# Side-chain requirements for a minibinder against ribosomal protein uS17

The target is the cnidarian small ribosomal subunit protein uS17: MSIKESKMAQFLGTVIGTKMDKTAKVLVTRMVLHPVIKKYWNKRKVYFAHDEENECTRGDLVRIKECRPLSKMKSFHVEEIVEKAQKVVDPETGEVKIQDNRE

The starting design is a helical minibinder of 90 residues: SDDETIAELKEMRRSAWEELNRVSPRERRRKTRQIIPYLRDMLEDIEDEYRQDDPEPEGTPNGRYRRKLREMIRLMREILREFEEDLANQ

The two are predicted to dock like this:
């Protein structure tokens, strides 16, 4: 075996959109050292991840894993919902609001 | 978190200018040439995030987040413009 047999990318990210059926838009943020400015930067990238059961909601912290391309834009799937977005009730309106799970 | 990101960008702006004002003109030019591509890459990523985050009616949780993204984009464009102008002229 001379090649990467199981080298598949995995990322933690926050769901930022679920309007597409069976698809979650996941924002992955990583800290990268900027060698010129000498500061860590947040590098942000949006991935489209397959969510067969439409389980993701905006704000969820998910683990996505690279898979065989399912479509032109979709080469990841949601492997695990690590933390569901918290919902809080607005005391003035009774409206349910979702807290951001970003770290 | 998001508020901390705006503050971090402002601190990086300040720190970068402090360094550029401390070094020789030759070194200033070299460092500015290195900063600009990194800022462009970051700006492109945030602009893509904004495009992919479908707009929703004002007053939704998504609407507040999108406003923060717009503020980040505006600030980064301003910062990038400053370094580009410095390289071109100063």
């Amino acid at each position: 075996m001379s090649i990467k047999e199981s080298k598949m990318a995995q990322f933690l990210g926050t769901v930022i959109g679920t309007k597409m059926d069976k698809t979650a838009k996941v924002l992955v943020t990583r800290m990268v050292l900027h060698p010129v400015i000498k500061k860590y930067w947040n590098k942000r990238k949006v991935y489209f991840a397959h969510d067969e059961e439409n389980e993701c909601t905006r704000g969820d912290l998910v683990r996505i894993k690279e898979c065989r391309p399912l479509s032109k834009m979709k080469s990841f799937h949601v492997e695990e919902i690590v933390e569901k977005a918290q919902k809080v009730v607005d005391p003035e309106t009774g409206e349910v609001k979702i807290q951001d799970n970003r770290e | 978190s998001d508020d901390e990101t705006i503050a971090e960008l402002k601190e990086m702006r300040r720190s970068a200018w402090e360094e550029l004002n401390r070094v020789s003109p030759r070194e200033r030019r070299r460092k500015t040439r290195q900063i600009i591509p990194y800022l462009r890459d970051m700006l492109e990523d945030i602009e893509d995030e904004y495009r992919q985050d479908d707009p929703e009616p004002e007053g939704t949780p998504n609407g507040r987040y999108r406003r923060k993204l717009r503020e980040m984009i505006r600030l980064m464009r301003e910062i990038l413009r400053e370094f580009e102008e410095d390289l071109a002229n100063q």

The site spans several strands and loops of the target. One region exposes H34, P35, V36, I37 and W41 to binder helices 1 and 2. Another sets nonpolar L27, V46 and F48 among basic K19, K25, R44 and R58, and meets the end of helix 2, the following loop and helix 3. All structures and outcomes described here are computed predictions, not assay measurements. Each candidate is made from, and compared with, the current lead, initially the starting design.

## Helix 2 and the adjoining loop

Y38V replaces a helix 2 tyrosine that rests against target H34 and P35. The candidate ranks about level with the current lead and is set aside. Valine keeps the P35 contact while binder I35 takes up H34, which may compensate for the missing ring.

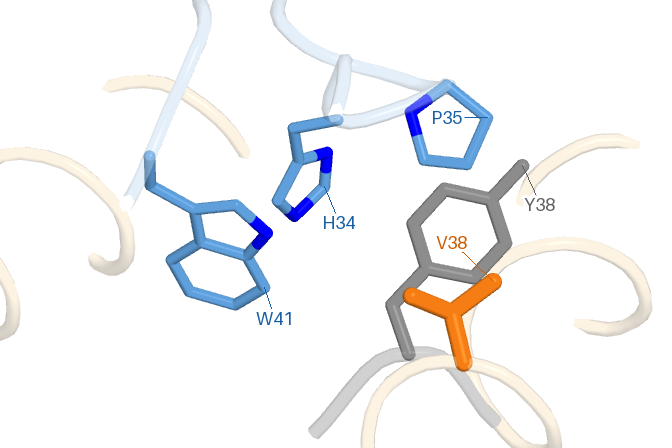
Y38V beside target H34, P35 and W41, with the old side chain in gray, the new one in orange and target residues in blue. In every panel, a dashed line is a polar contact in that particular model; the text goes by what most predictions agree on, which may be fewer bonds.

In the binder loop, D53V replaces an aspartate that forms a salt bridge with target R58. This candidate ranks far better and becomes the current lead. Valine only grazes target I16, but binder E56 now pairs with R58. Elsewhere, binder E11 meets target W41, while some contacts with target I37 and R44 lapse. The loop may settle more favorably with a nonpolar residue here and E56 supplying the charge, although the contacts do not fully explain so large a gain.

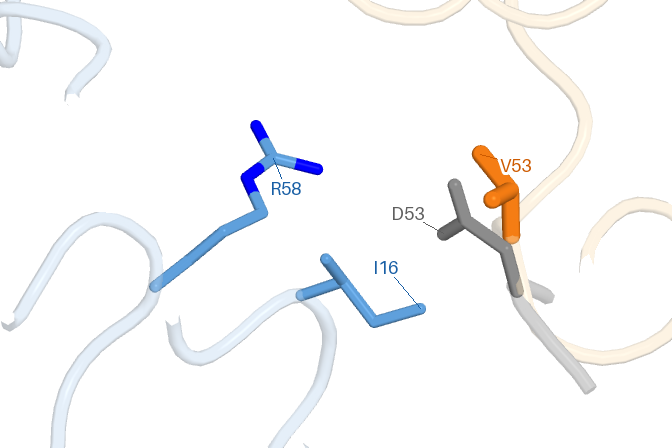
D53V with target I16 and R58.

Q52W/N62E alters both flanks of the loop. Binder Q52, in helix 2, hydrogen-bonds to target K25 and lies against V46 and F48, while binder N62, in helix 3, hydrogen-bonds to target R58 and R102. The pair is predicted to diminish binding sharply and is dropped. Tryptophan reaches target M73 and has a backbone hydrogen bond with K25 but leaves V46. Glutamate forms a salt bridge with R58 but loses R102, and binder E56 switches from R58 to target K19, replacing binder D54. Either the added bulk or the rearranged charge pairs could be responsible.

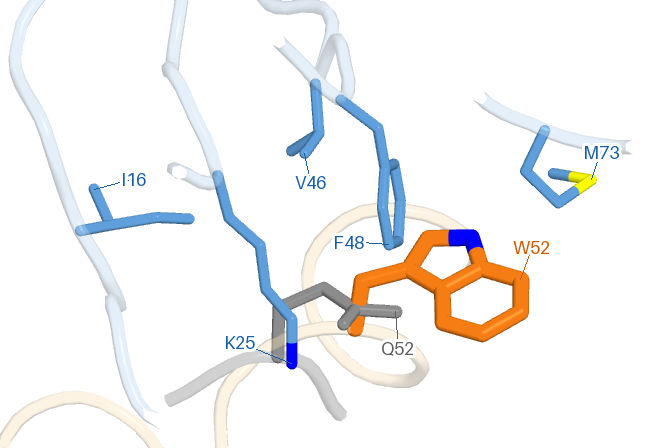
Q52W among target I16, K25, V46, F48 and M73.

## The helical faces opposite the target strands

L9Y changes a helix 1 leucine that touches target W41 in the starting design but has no consistent partner in the current lead. The candidate outperforms that lead in silico, and the edit is carried forward. Tyrosine merely brushes target R44. An aromatic ring can suit an arginine neighbor, but so marginal a contact leaves the cause uncertain.

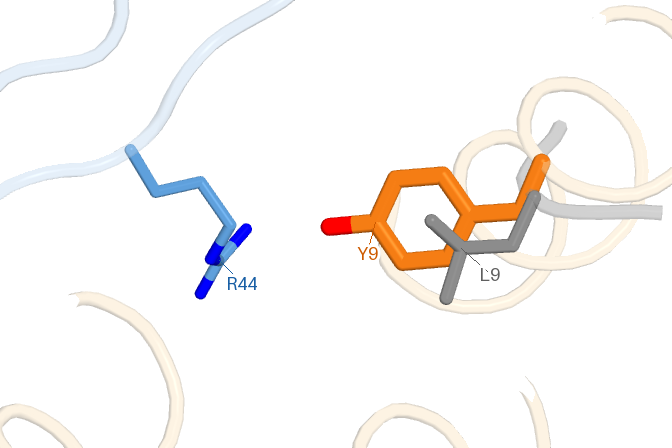
L9Y with target R44.

Next door, E8S shortens a glutamate that leans on target W41 and hydrogen-bonds to N42. Predicted binding is essentially unchanged, and the current lead stands. Serine scarcely reaches either residue, but new contacts, including binder D2 with target R102 and binder T5 with target R44, may offset the loss.

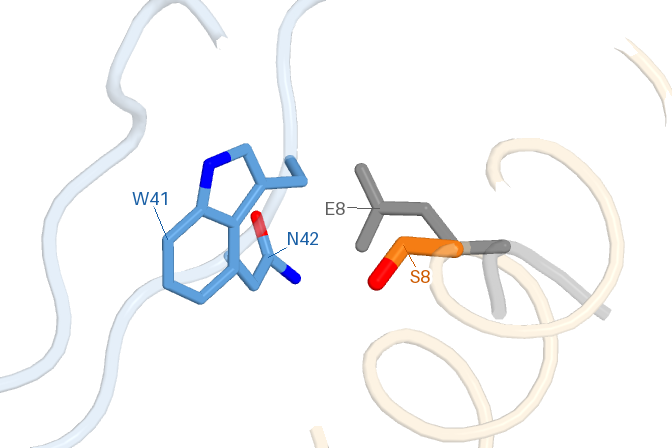
E8S beside target W41 and N42.

Y65W enlarges a helix 3 ring that skims target I16, L27 and R44. The candidate ranks much like the current lead and is not kept. Tryptophan sits against target I16, L27 and R102, so closer packing here does not by itself appear to be an advantage.

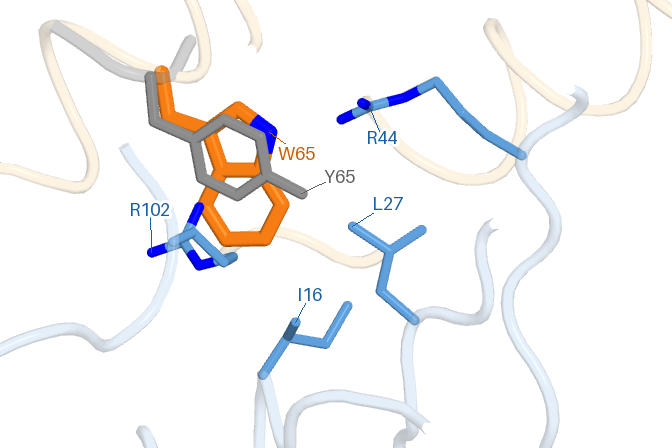
Y65W among target I16, L27, R44 and R102.

Also in helix 3, N62V removes an amide that hydrogen-bonds to target R58. The edit is neutral in silico and is left behind. Valine rests against the same arginine, suggesting that packing can substitute for the hydrogen bond.

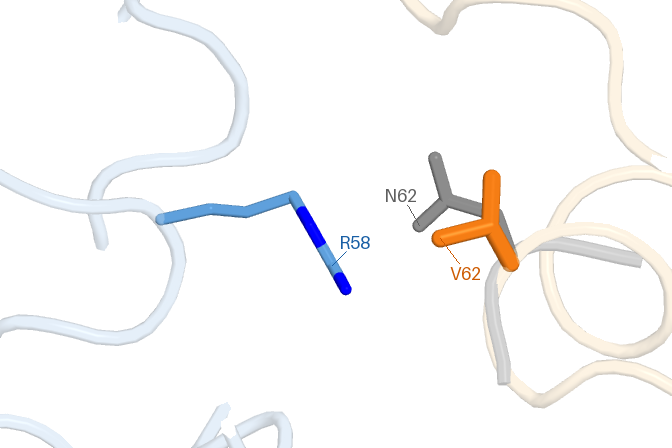
N62V next to target R58.

D45A trims a helix 2 aspartate that pairs with target K45 in the current lead. Binding is expected to be similar, so the aspartate stays. Alanine makes only glancing contact with target R44. The lost salt bridge may be worth little, as is common where water competes for surface charges.

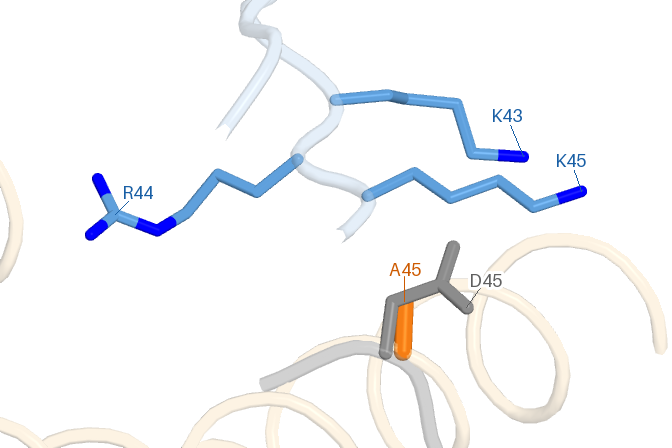
D45A with target K43, R44 and K45.

In helix 1, E11M replaces a glutamate lying against target W41. The ranking hardly moves, and the current lead is retained. Methionine finds no lasting partner, but binder Y38 and M42 engage W41, perhaps making up the difference.

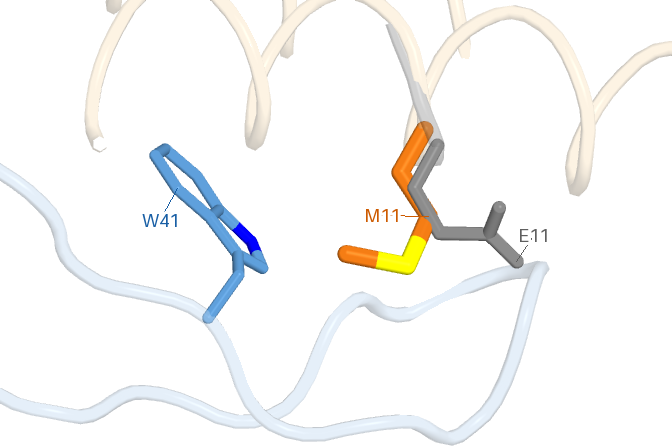
E11M and target W41.

## The V36 loop and the basic patch

K31W/D54E combines an edit in helix 2, where lysine touches target V36, with one in the binder loop, where aspartate both packs and forms a salt bridge with target K19. The candidate is expected to be a much weaker binder and is discarded. Tryptophan still meets V36, and glutamate keeps the salt bridge but not the packing. These modest changes neither explain the size of the decline nor single out one edit.

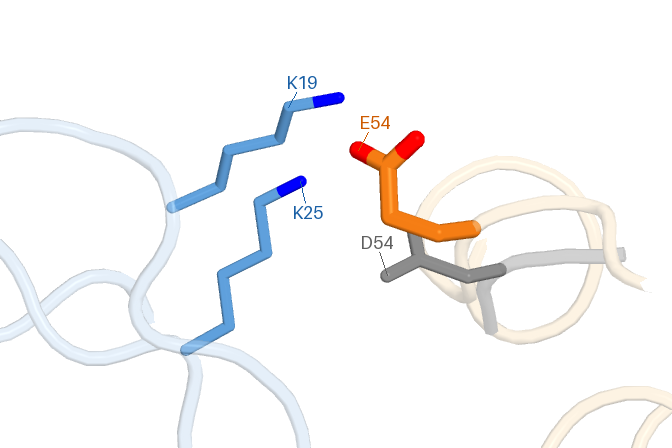
D54E with target K19 and K25.

E19S shortens a helix 1 glutamate that only just reaches target V36. It underperforms in silico and is not adopted. Serine has no persistent contact, and the contacts of binder E11 with target W41 and binder S15 with target I37 disappear, despite gains along the other helices. Serine favors helices less than glutamate does, so helix 1 may be less well seated.

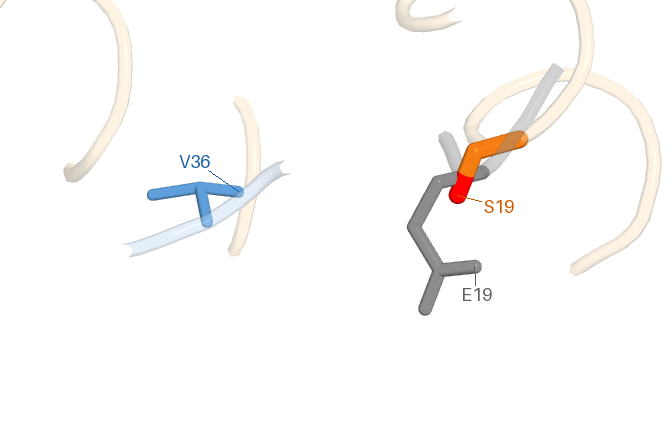
E19S and target V36.

I35V/E49R edits helix 2 twice. The isoleucine touches target V36, while the glutamate lies across target L27 and V46 and pairs with R44. This candidate ranks far worse, leaving the current lead in place. Both new residues preserve the nonpolar contacts, but arginine puts a positive charge beside target R44. Exchanging attraction for repulsion is a plausible cause, though neither edit is tested alone.

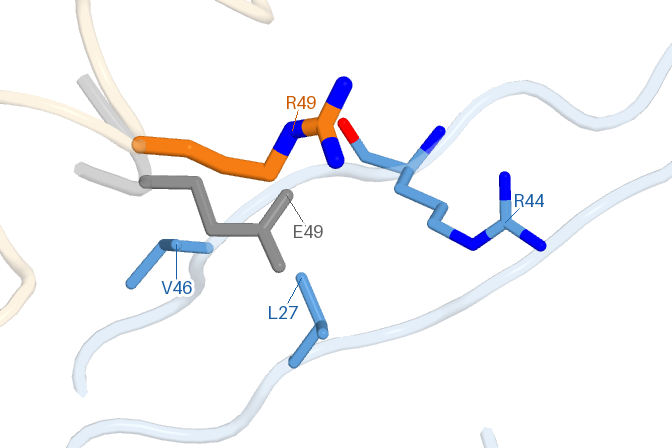
E49R among target L27, R44 and V46.

## Positions outside the contact surface

E82D shortens a helix 3 glutamate with no regular target partner. The candidate performs comparably in silico and is not retained. Aspartate preserves the charge and also stays clear of the target, which probably accounts for the similarity.

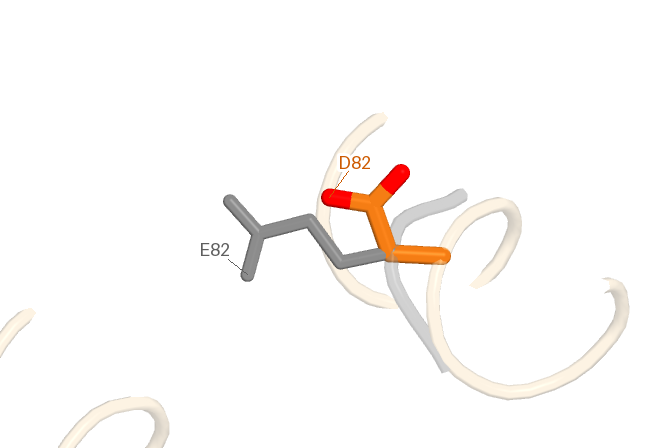
E82D, with no target residue near enough to be drawn.

R40E reverses the charge of a helix 2 residue that likewise lacks a stable contact. Predicted binding stays about the same, as does the current lead. Glutamate gains no partner, suggesting that extra negative charge does little for this basic site unless it is suitably placed.

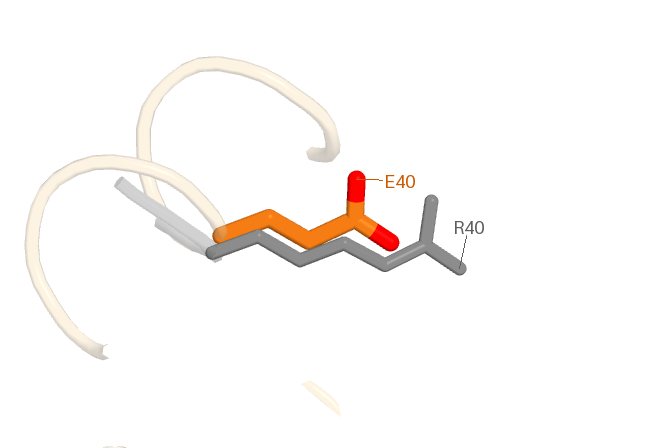
R40E, with no target residue within drawing distance.

## Contacts around I37, W41 and R44

S15L/M72W replaces a helix 1 serine resting on target I37 and a helix 3 methionine resting on target R44. Together the edits are predicted to boost binding, and both enter the current lead. Leucine spans I37 and W41, while tryptophan lies against R44. Leucine may cover more nonpolar surface and steady its helix, and an indole can interact favorably with arginine, but their contributions cannot be separated.

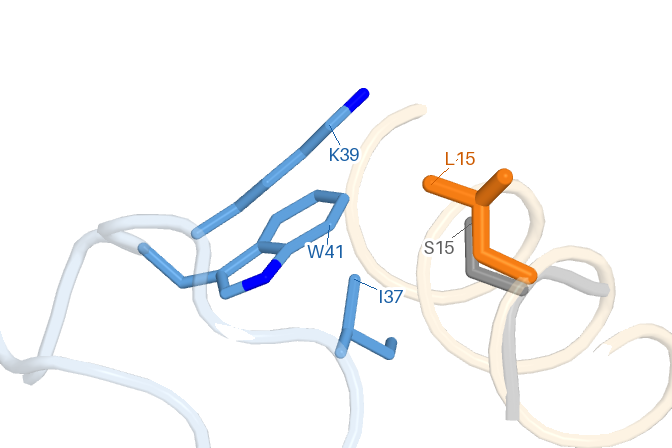
S15L with target I37, K39 and W41.

W72D then exchanges that tryptophan against target R44 for an aspartate. The candidate ranks worse, so tryptophan remains. Despite its complementary charge, aspartate holds no contact with the target, which suggests that this position needs reach and packing surface.

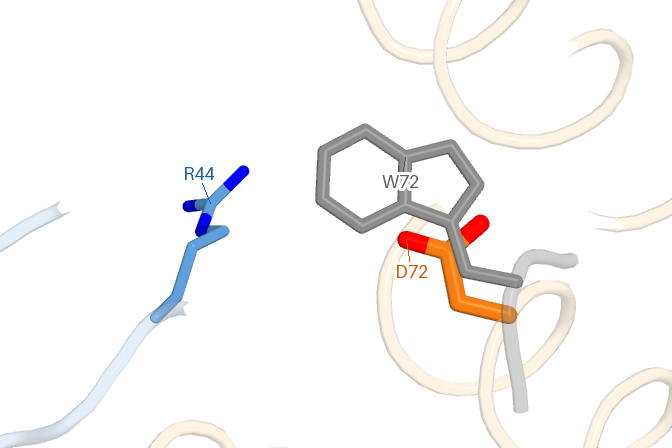
W72D and target R44.

## The assembled interface

The best design overall carries L9Y/S15L/D53V/M72W, ranks far better than the start and has a confidently predicted interface.

Its sequence is: SDDETIAEYKEMRRLAWEELNRVSPRERRRKTRQIIPYLRDMLEDIEDEYRQVDPEPEGTPNGRYRRKLREWIRLMREILREFEEDLANQ

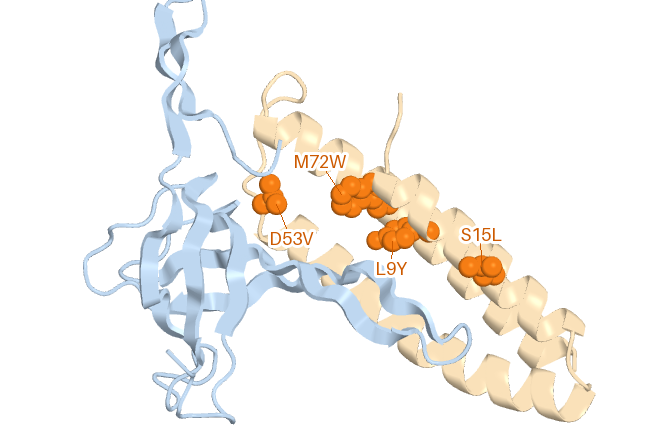
The whole final complex, with the target in pale blue, the binder in pale orange and side chains that differ from the start as orange spheres.

The predictions favor a binder that covers target H34 to I37 and W41 with largely nonpolar side chains, here M12, L15, A16, I35 and Y38. Across the basic region they favor well-placed acids, with binder E49, D54 and E56 facing target R44, K19 and R58, respectively, alongside binder Q52 against target K25, V46 and F48. On the binder, valine is preferred to aspartate at 53, tyrosine to leucine at 9, and a large packing side chain to a short acid at 72. Leucine at 15 is supported only in combination with W72.

Binder positions 8, 11, 38, 40, 45, 62, 65 and 82 tolerate the single edits tried, without evident gain. The predictions argue against serine at 19 and aspartate at 72, and strongly against Q52W/N62E, K31W/D54E and I35V/E49R, the last of which suggests keeping positive charge away from target R44.